# Redesigning a three-helix minibinder against a NifU N-terminal domain

The target is the N-terminal domain of a NifU protein from a candidate-phylum bacterium; NifU proteins are scaffolds on which iron–sulfur clusters are assembled.

Target sequence: MLYSSVISERFRHPRFFGDLDGADAVFEDVNPLCGDRVRIQLRLANGGIADARFKGDSCAICMASADLLVEMARGRAIRDALAWGPDDLLTRLQANIRPSRMTCVTLPLQVMKGALAAVGAAR

Starting binder, 64 residues: NPLRWDEEKFVEMERLADEIADVEMEAEEMKGAREAARELLRRAKESEAMRRYKELKSYFNRLL

Modelled complex:
């Protein structure tokens, strides 16, 4: 097994991959070198993230990170989600991520925060 | 037939992702040598490793 079971399972069978009907916020970013890309859609209500989905064409670490991130975000206060950092994902990935691959972990986080910033939902 | 989970392709894709990311990190560490970093990234973008990585990403994306 190349990674922890978390990364391989989330890459093979992501739980929140797809489109979100009625999304209030959407953002997408791409790594210009390799073309890895992630889009996150959020439905917002009452200062919180009511639902989330992602799509992507990226490496296993990034896809697993995006799937975990949108799962974590569902039902959470926006202010709490905005305070998340890479360590919040790293603990859930249950793997040592080589330093060069850390951008795979941070890309989904940057995309989610970009979606929230674009709609002025930072409070 | 043609599109199912393939562990050898998965391992290959992730090893290529490591290789490409290592180049990206090396280029980032070259901030004071901007032209050299751009050339390093240009060569990586045109590399066989990059071509194969994109092909493997497409393979796995079609499984979803």
């Amino acid at each position: 097994m190349l990674y922890s079971s978390v990364i391989s399972e989330r890459f093979r069978h992501p739980r929140f991959f797809g489109d979100l009907d009625g999304a209030d916020a959407v953002f997408e970013d791409v790594n210009p070198l390799c073309g890895d890309r992630v889009r996150i859609q959020l439905r917002l209500a009452n200062g919180g993230i009511a639902d989330a989905r992602f799509k992507g064409d990226s490496c296993a670490i990034c896809m697993a990170s995006a799937d975990l991130l949108v799962e974590m975000a569902r039902g959470r206060a926006i202010r709490d989600a905005l305070a998340w950092g890479p360590d919040d994902l790293l603990t859930r990935l249950q793997a040592n991520i080589r330093p060069s691959r850390m951008t795979c972990v941070t890309l989904p986080l940057q995309v989610m925060k970009g979606a929230l910033a674009a709609v002025g939902a930072a409070r | 037939n043609p599109l199912r989970w393939d562990e050898e392709k998965f391992v290959e894709m992730e090893r290529l992702a490591d290789e490409i990311a290592d180049v990206e990190m090396e280029a980032e560490e070259m901030k004071g040598a901007r032209e050299a970093a751009r050339e390093l990234l240009r060569r990586a973008k045109e590399s066989e490793a990059m071509r194969r990585y994109k092909e493997l990403k497409s393979y796995f994306n079609r499984l979803l």

Structures and outcomes alike are computed, not measured. Each verdict on binding rests on how a structure prediction model rated the interface, and whether any of these designs really binds is unknown.

The site combines greasy and charged patches. On the target, F11, F17, L33 and M63 offer nonpolar surface, R98 and R101 carry positive charge, D36 and D57 carry negative charge, and C34, C59 and C104 lie among them. The binder covers this with helix 1 (including E14, D18, D22 and E24), helix 3 (including M50, Y53, K57 and F60) and a few contacts from helix 2 and the chain ends. Each step below is compared with the incumbent, the best design so far, and its replacements are kept only if they beat it.

Step 1. E24K/Y53R changed helices 1 and 3 of the binder. E24 hydrogen-bonded to the target's N31 and packed on L33; Y53 packed on C34 and D36, and hydrogen-bonded to D36 and the backbone of C59. Computed binding went down sharply, and the incumbent stayed. The model no longer placed the binder with confidence, so there were no new contacts to read. Swapping an acid for a base and an aromatic ring for a charged chain may both have hurt, but the pair can't be separated.

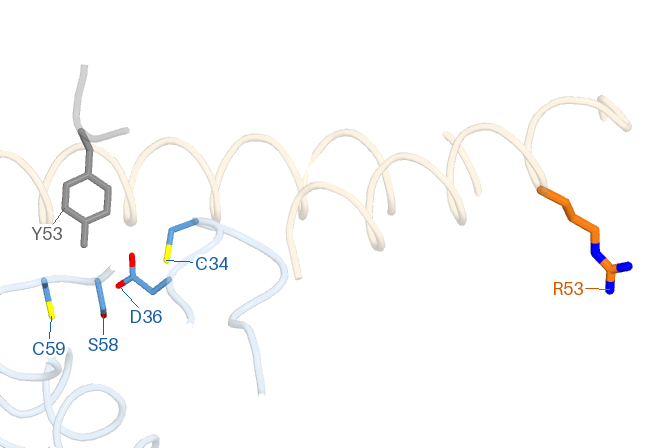
Y53R laid onto the starting design's pose, with the old side chain in gray, the new one in orange and target residues C34, D36, S58 and C59 in blue. Each close-up shows one of several predicted models, with close polar atoms joined by dashes; the description keeps to bonds found in a majority of the models.

Step 2. L41S/L64Y altered helix 2 and the C-terminal end. L41 packed on the target's L33, and L64 on P14 and F17. The pair was predicted to be harmless, no better than the incumbent, so it was not kept. S41 all but lost L33, while Y64 kept its old contacts and added M63 and a hydrogen bond to the backbone of F11. The tyrosine's gains may have offset the serine's loss.

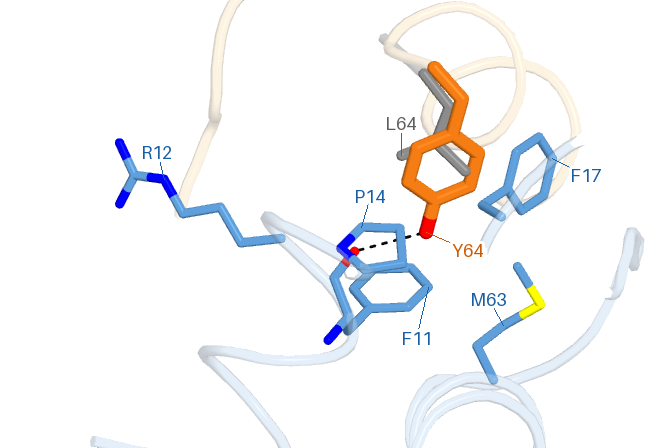
L64Y beside target residues F11, R12, P14, F17 and M63.

Step 3. E14V replaced a busy acid in helix 1. E14 packed on the target's L2, Y3 and A60, hydrogen-bonded to Y3 and the backbone of A60, and formed a salt bridge with R101; its own backbone also hydrogen-bonded to R101. Predicted affinity decreased, and the incumbent stayed. The binder lost its confident placement. Valine is small and nonpolar, so it probably could not make up for the lost polar contacts.

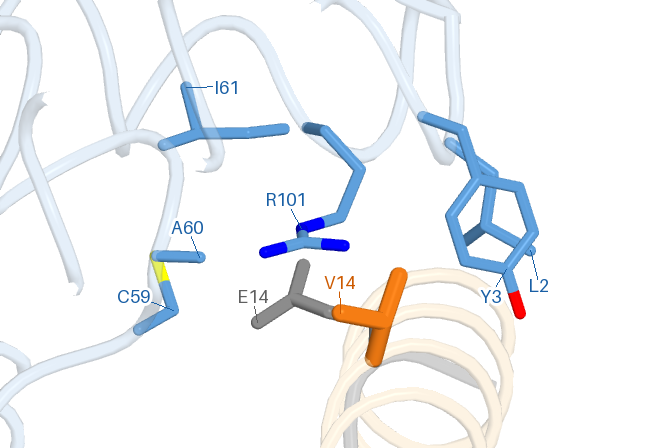
E14V with target residues L2, Y3, C59, A60, I61 and R101.

Step 4. D18E/A44I paired a longer acid in helix 1 with a larger nonpolar residue in helix 2. D18 packed on the target's R98 and formed salt bridges with R98 and R101; A44 only grazed L33. Computed binding held level, so the incumbent was retained. E18 kept every D18 contact, and I44 now packed on L33. Keeping the negative charge near the two arginines probably explains why D18E was tolerated.

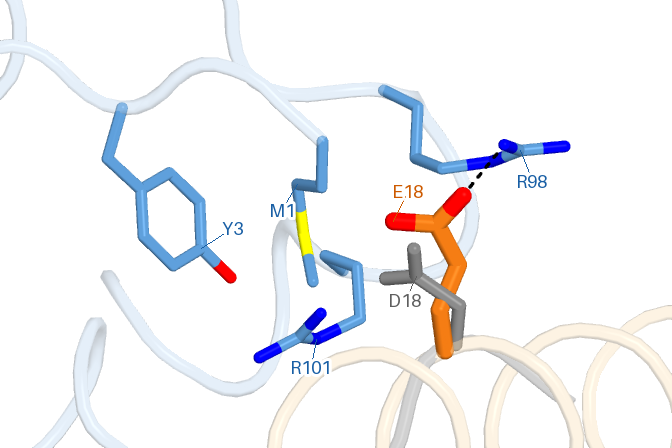
D18E with target residues M1, Y3, R98 and R101.

Step 5. E14L/L41M returned to two earlier positions: E14, with its polar contacts to the target's Y3, A60 and R101, and L41, which packed on L33. The pair was predicted to impair binding badly and was dropped. Again the model found no placement it trusted. Leucine, like valine, lacks the charge and polarity of E14, a likely part of the problem, though L41M may have contributed.

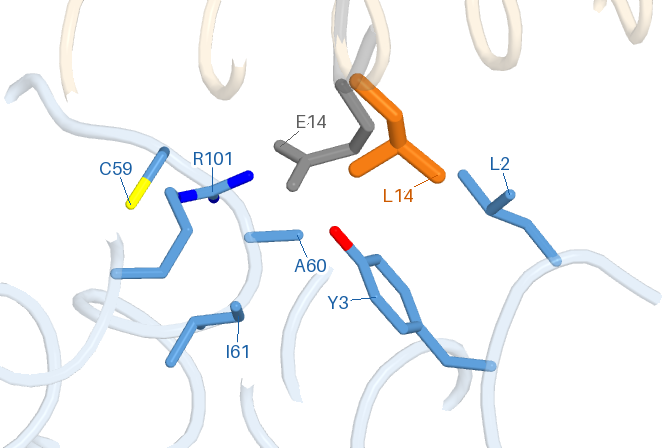
E14L laid onto the starting design's pose, with target residues L2, Y3, C59, A60, I61 and R101.

Step 6. M13F/K57R changed helices 1 and 3. M13 packed on the target's F11. K57 hydrogen-bonded to the backbone of C34, formed a salt bridge with D36, and packed on D57 and S58. Predicted affinity increased greatly, and both replacements were carried forward. F13 reached C59 as well as F11, while R57 kept the lysine's contacts and added a salt bridge with D57. Arginine's positive charge suits the two acids, but the gain belongs to the pair.

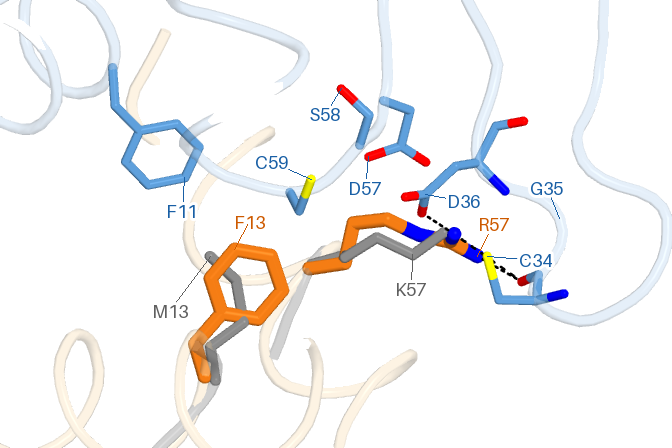
M13F and K57R with target residues F11, C34, G35, D36, D57, S58 and C59.

Step 7. E7D/M50S shortened two binder side chains. E7 scarcely met the target's M1, while M50 packed on L33 and C34. Computed binding fell a long way, and the incumbent stayed. Neither new residue held a steady contact with the target. The small serine probably left L33 and C34 uncovered, although E7D changed at the same time.

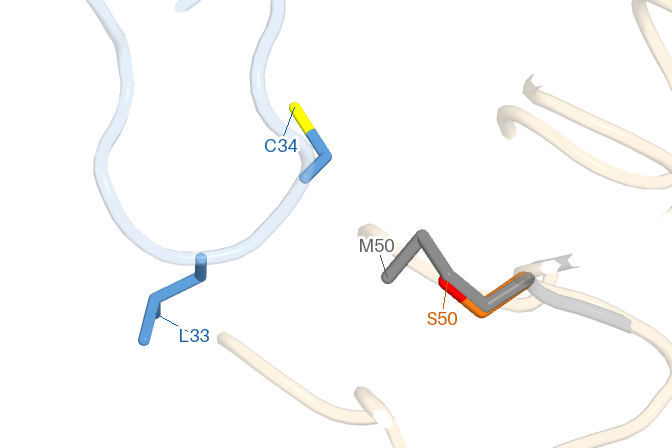
M50S with target residues L33 and C34.

Step 8. V11W/A21T enlarged two residues in helix 1. V11 made only slight contact with the target's L2, and A21 packed on S100 and R101. The pair was predicted to be harmful and was not kept. Yet W11 packed on M1 and Y3, and T21 kept its neighbors and gained a hydrogen bond to S100. The contacts don't explain the drop.

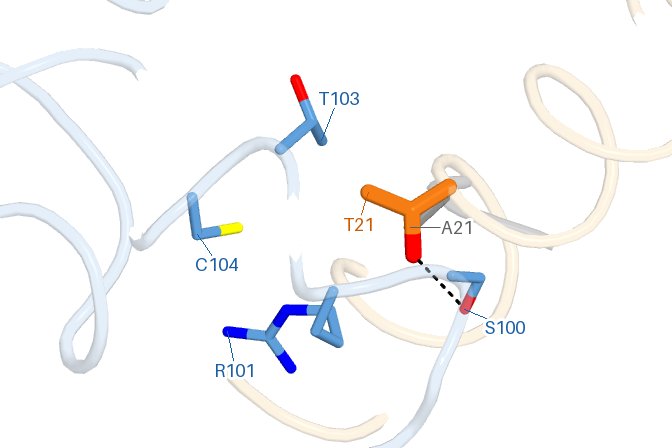
A21T with target residues S100, R101, T103 and C104.

Step 9. R34K, in helix 2, swapped one positively charged residue for another. R34 had no steady contact with the target. The replacement was predicted to improve binding, and it joined the incumbent. K34 didn't touch the target either, so the contacts offer no reason for the gain.

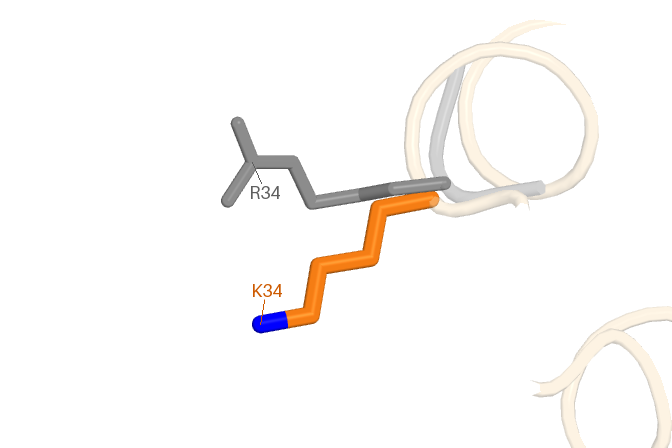
R34K on helix 2, where no target residue is close enough to be drawn.

Step 10. R38E, also in helix 2, reversed a charge. R38 made no steady contact with the target. Computed binding dropped heavily, and the incumbent was unchanged. E38 made no contact either, so the cause, whatever it is, doesn't show at the interface.

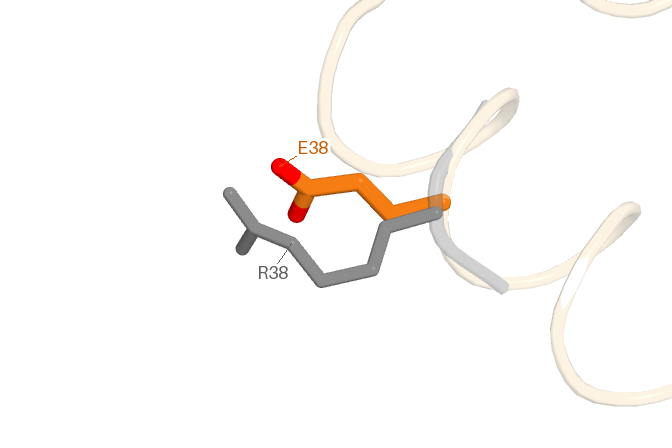
R38E on helix 2, again with no target residue close enough to be drawn.

Step 11. A21Q/D22A changed neighbors in helix 1. A21 packed on the target's S100 and R101; D22 formed a salt bridge with R98 and a hydrogen bond to S100. Predicted affinity decreased sharply, and neither replacement was kept. Q21 held only R101, and A22 was left with a faint touch on S100. Losing the acid that faced R98 is a plausible cause, but A21Q may share the blame.

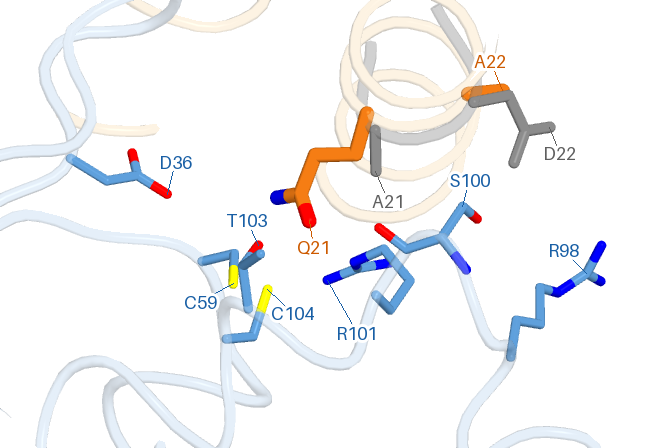
A21Q and D22A with target residues D36, C59, R98, S100, R101, T103 and C104.

Step 12. A21H/A33D combined a helix 1 position with a loop residue. A21 packed on the target's S100 and R101, while A33 had no steady contact. The pair was predicted to be helpful and became part of the incumbent. H21 kept both neighbors, packed on C104 and hydrogen-bonded to T103; D33 still touched nothing. Histidine's larger, polar side chain may have helped, but the share due to A33D is unknown.

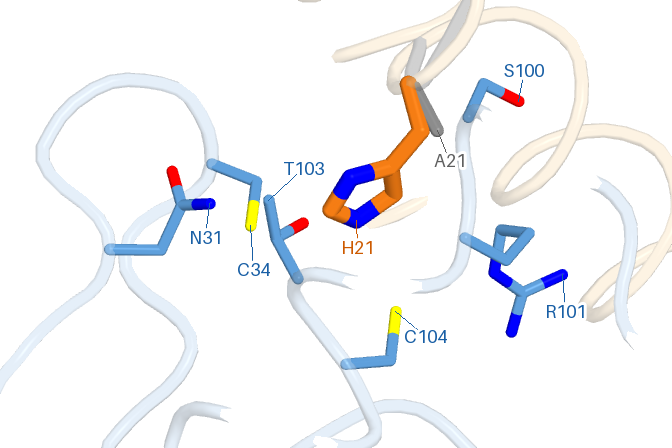
A21H with target residues N31, C34, S100, R101, T103 and C104.

Step 13. D22E lengthened an acid in helix 1. D22 formed a salt bridge with the target's R98 and a hydrogen bond to S100. The replacement was predicted to be harmless, but without a gain it wasn't carried forward. E22 kept both interactions and also packed on S100. The retained negative charge is the likely reason so little changed.

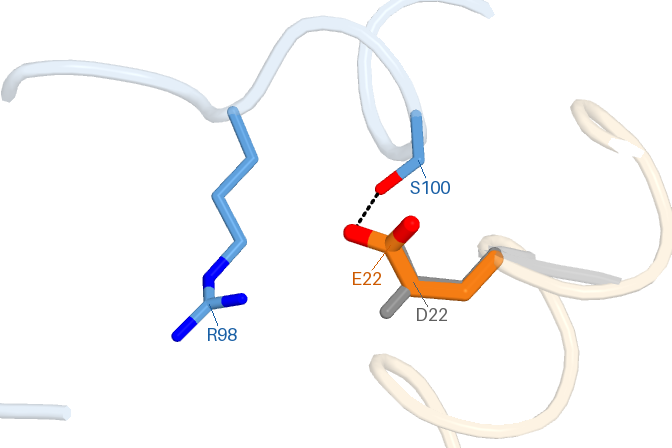
D22E with target residues R98 and S100.

Step 14. E14Y/M50N changed helices 1 and 3. In the incumbent, E14 packed on the target's A60, hydrogen-bonded to its backbone and formed a salt bridge with R101, with a further hydrogen bond from E14's own backbone to R101. M50 packed on L33 and C34. Computed binding stayed about the same, so the incumbent stood. Y14 gave up the salt bridge but packed on L2, Y3, A60 and I61, and N50 hydrogen-bonded to the backbone of L33. Tyrosine's large aromatic side chain may compensate for the missing charge in a way valine and leucine could not.

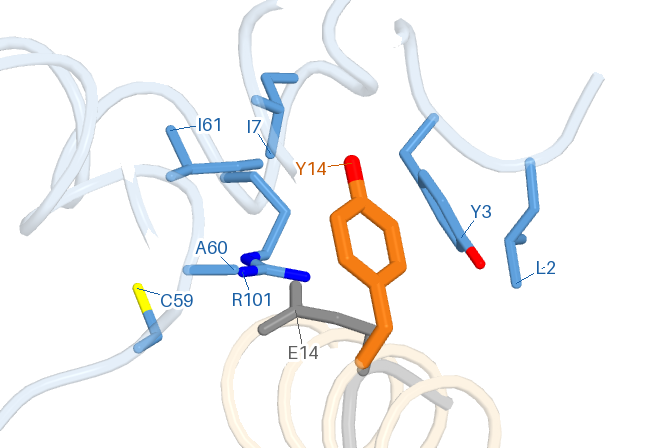
E14Y with target residues L2, Y3, I7, C59, A60, I61 and R101.

Step 15. K45R kept a positive charge in helix 2, where K45 packed on the target's L33. Predicted affinity was essentially unchanged, and the lysine stayed. R45 packed on L33 too, which fits the similarity of the two side chains.

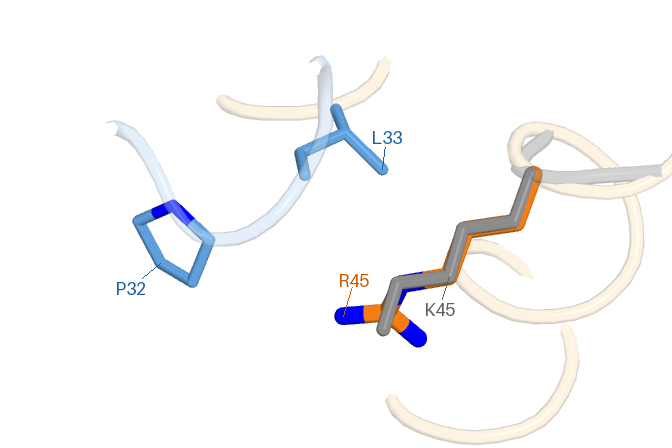
K45R with target residues P32 and L33.

Step 16. F60V trimmed an aromatic residue in helix 3 that packed on the target's F11. The replacement was predicted to impair binding, and F60 was retained. V60 still met F11, and the binder's L64 picked up M63. Valine's smaller, non-aromatic side chain probably covers F11 less well.

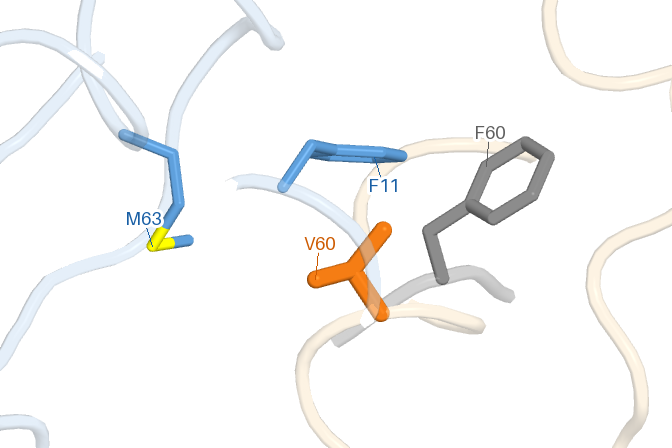
F60V with target residues F11 and M63.

Step 17. R57Y removed a positive charge from helix 3. R57 formed salt bridges with the target's D36 and D57, hydrogen-bonded to the backbone of C34, and packed on D57 and S58. Computed binding went down, and the arginine stayed. Y57 still packed on D57 and S58 and hydrogen-bonded to the backbone of D57, but it has no charge to pair with the acids, the likely weakness.

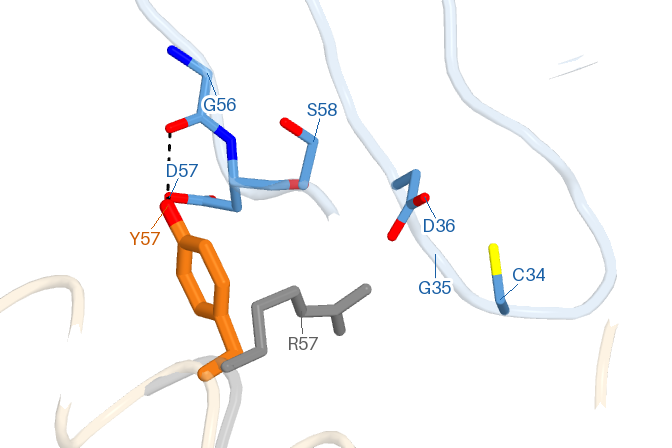
R57Y with target residues C34, G35, D36, G56, D57 and S58.

Step 18. F13M/H21A restored the starting residues at two helix 1 positions. F13 packed on the target's F11 and C59; H21 packed on S100, R101 and C104 and hydrogen-bonded to T103. The pair was predicted to be harmless, and the incumbent kept F13 and H21. M13 held both F13 contacts, while A21 lost C104 and T103. In this context, neither larger side chain looks indispensable.

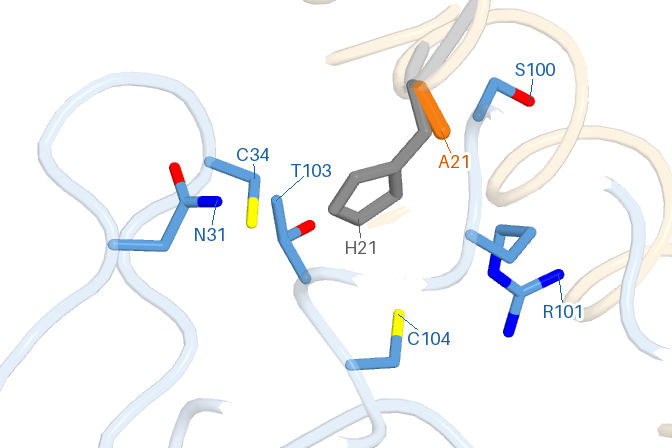
H21A with target residues N31, C34, S100, R101, T103 and C104.

Step 19. Y53E/N61D put two acids into helix 3. Y53 packed on the target's D36 and hydrogen-bonded to it and to the backbone of C59; N61 packed on D57. Predicted affinity decreased greatly, and the incumbent stood. Neither new residue kept a steady contact. Placing negative charge near the target's own acids probably caused repulsion, though the two replacements can't be told apart.

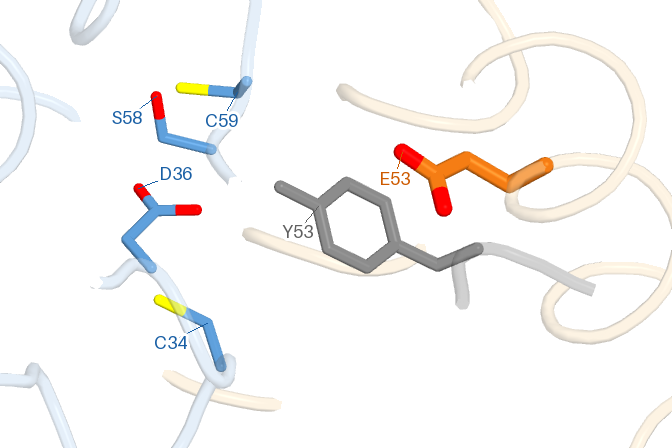
Y53E with target residues C34, D36, S58 and C59.

The overall best was therefore the design from step 12, which carries M13F, A21H, A33D, R34K and K57R and is predicted to bind far better than the start.

Final binder sequence: NPLRWDEEKFVEFERLADEIHDVEMEAEEMKGDKEAARELLRRAKESEAMRRYKELRSYFNRLL

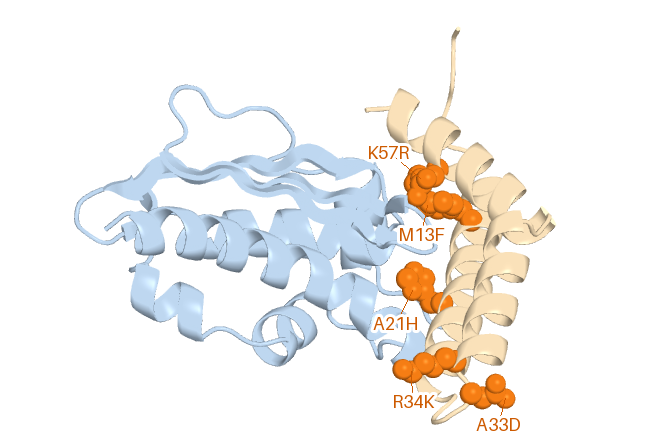
The whole final complex, with the target in pale blue, the binder in pale orange and the side chains that differ from the start as orange spheres.

What the predictions favor is a binder that matches charge on both sides of the site and covers the greasy surface between them. Helix 1 should present acids to the target's R98 and R101: at positions 18 and 22, aspartate and glutamate both seemed to serve, while D22A was part of a large loss. Position 14 favors glutamate, with tyrosine a possible substitute; small or purely nonpolar residues look risky there.

Helix 3 needs the opposite charge at position 57, where arginine can pair with D36 and D57 and tyrosine fared worse. Position 53 favors tyrosine, since both steps that replaced it did badly, though each carried a second replacement. F60 is worth keeping against F11. Position 50 should cover L33 or bond to its backbone, as methionine and perhaps asparagine do; serine is doubtful.

Positions 13 and 21 look more forgiving: phenylalanine and histidine arrived with gains, yet reverting them together cost little. Finally, residues away from the target still deserve care. R34K was predicted to help and R38E to do great harm, and the contacts explain neither.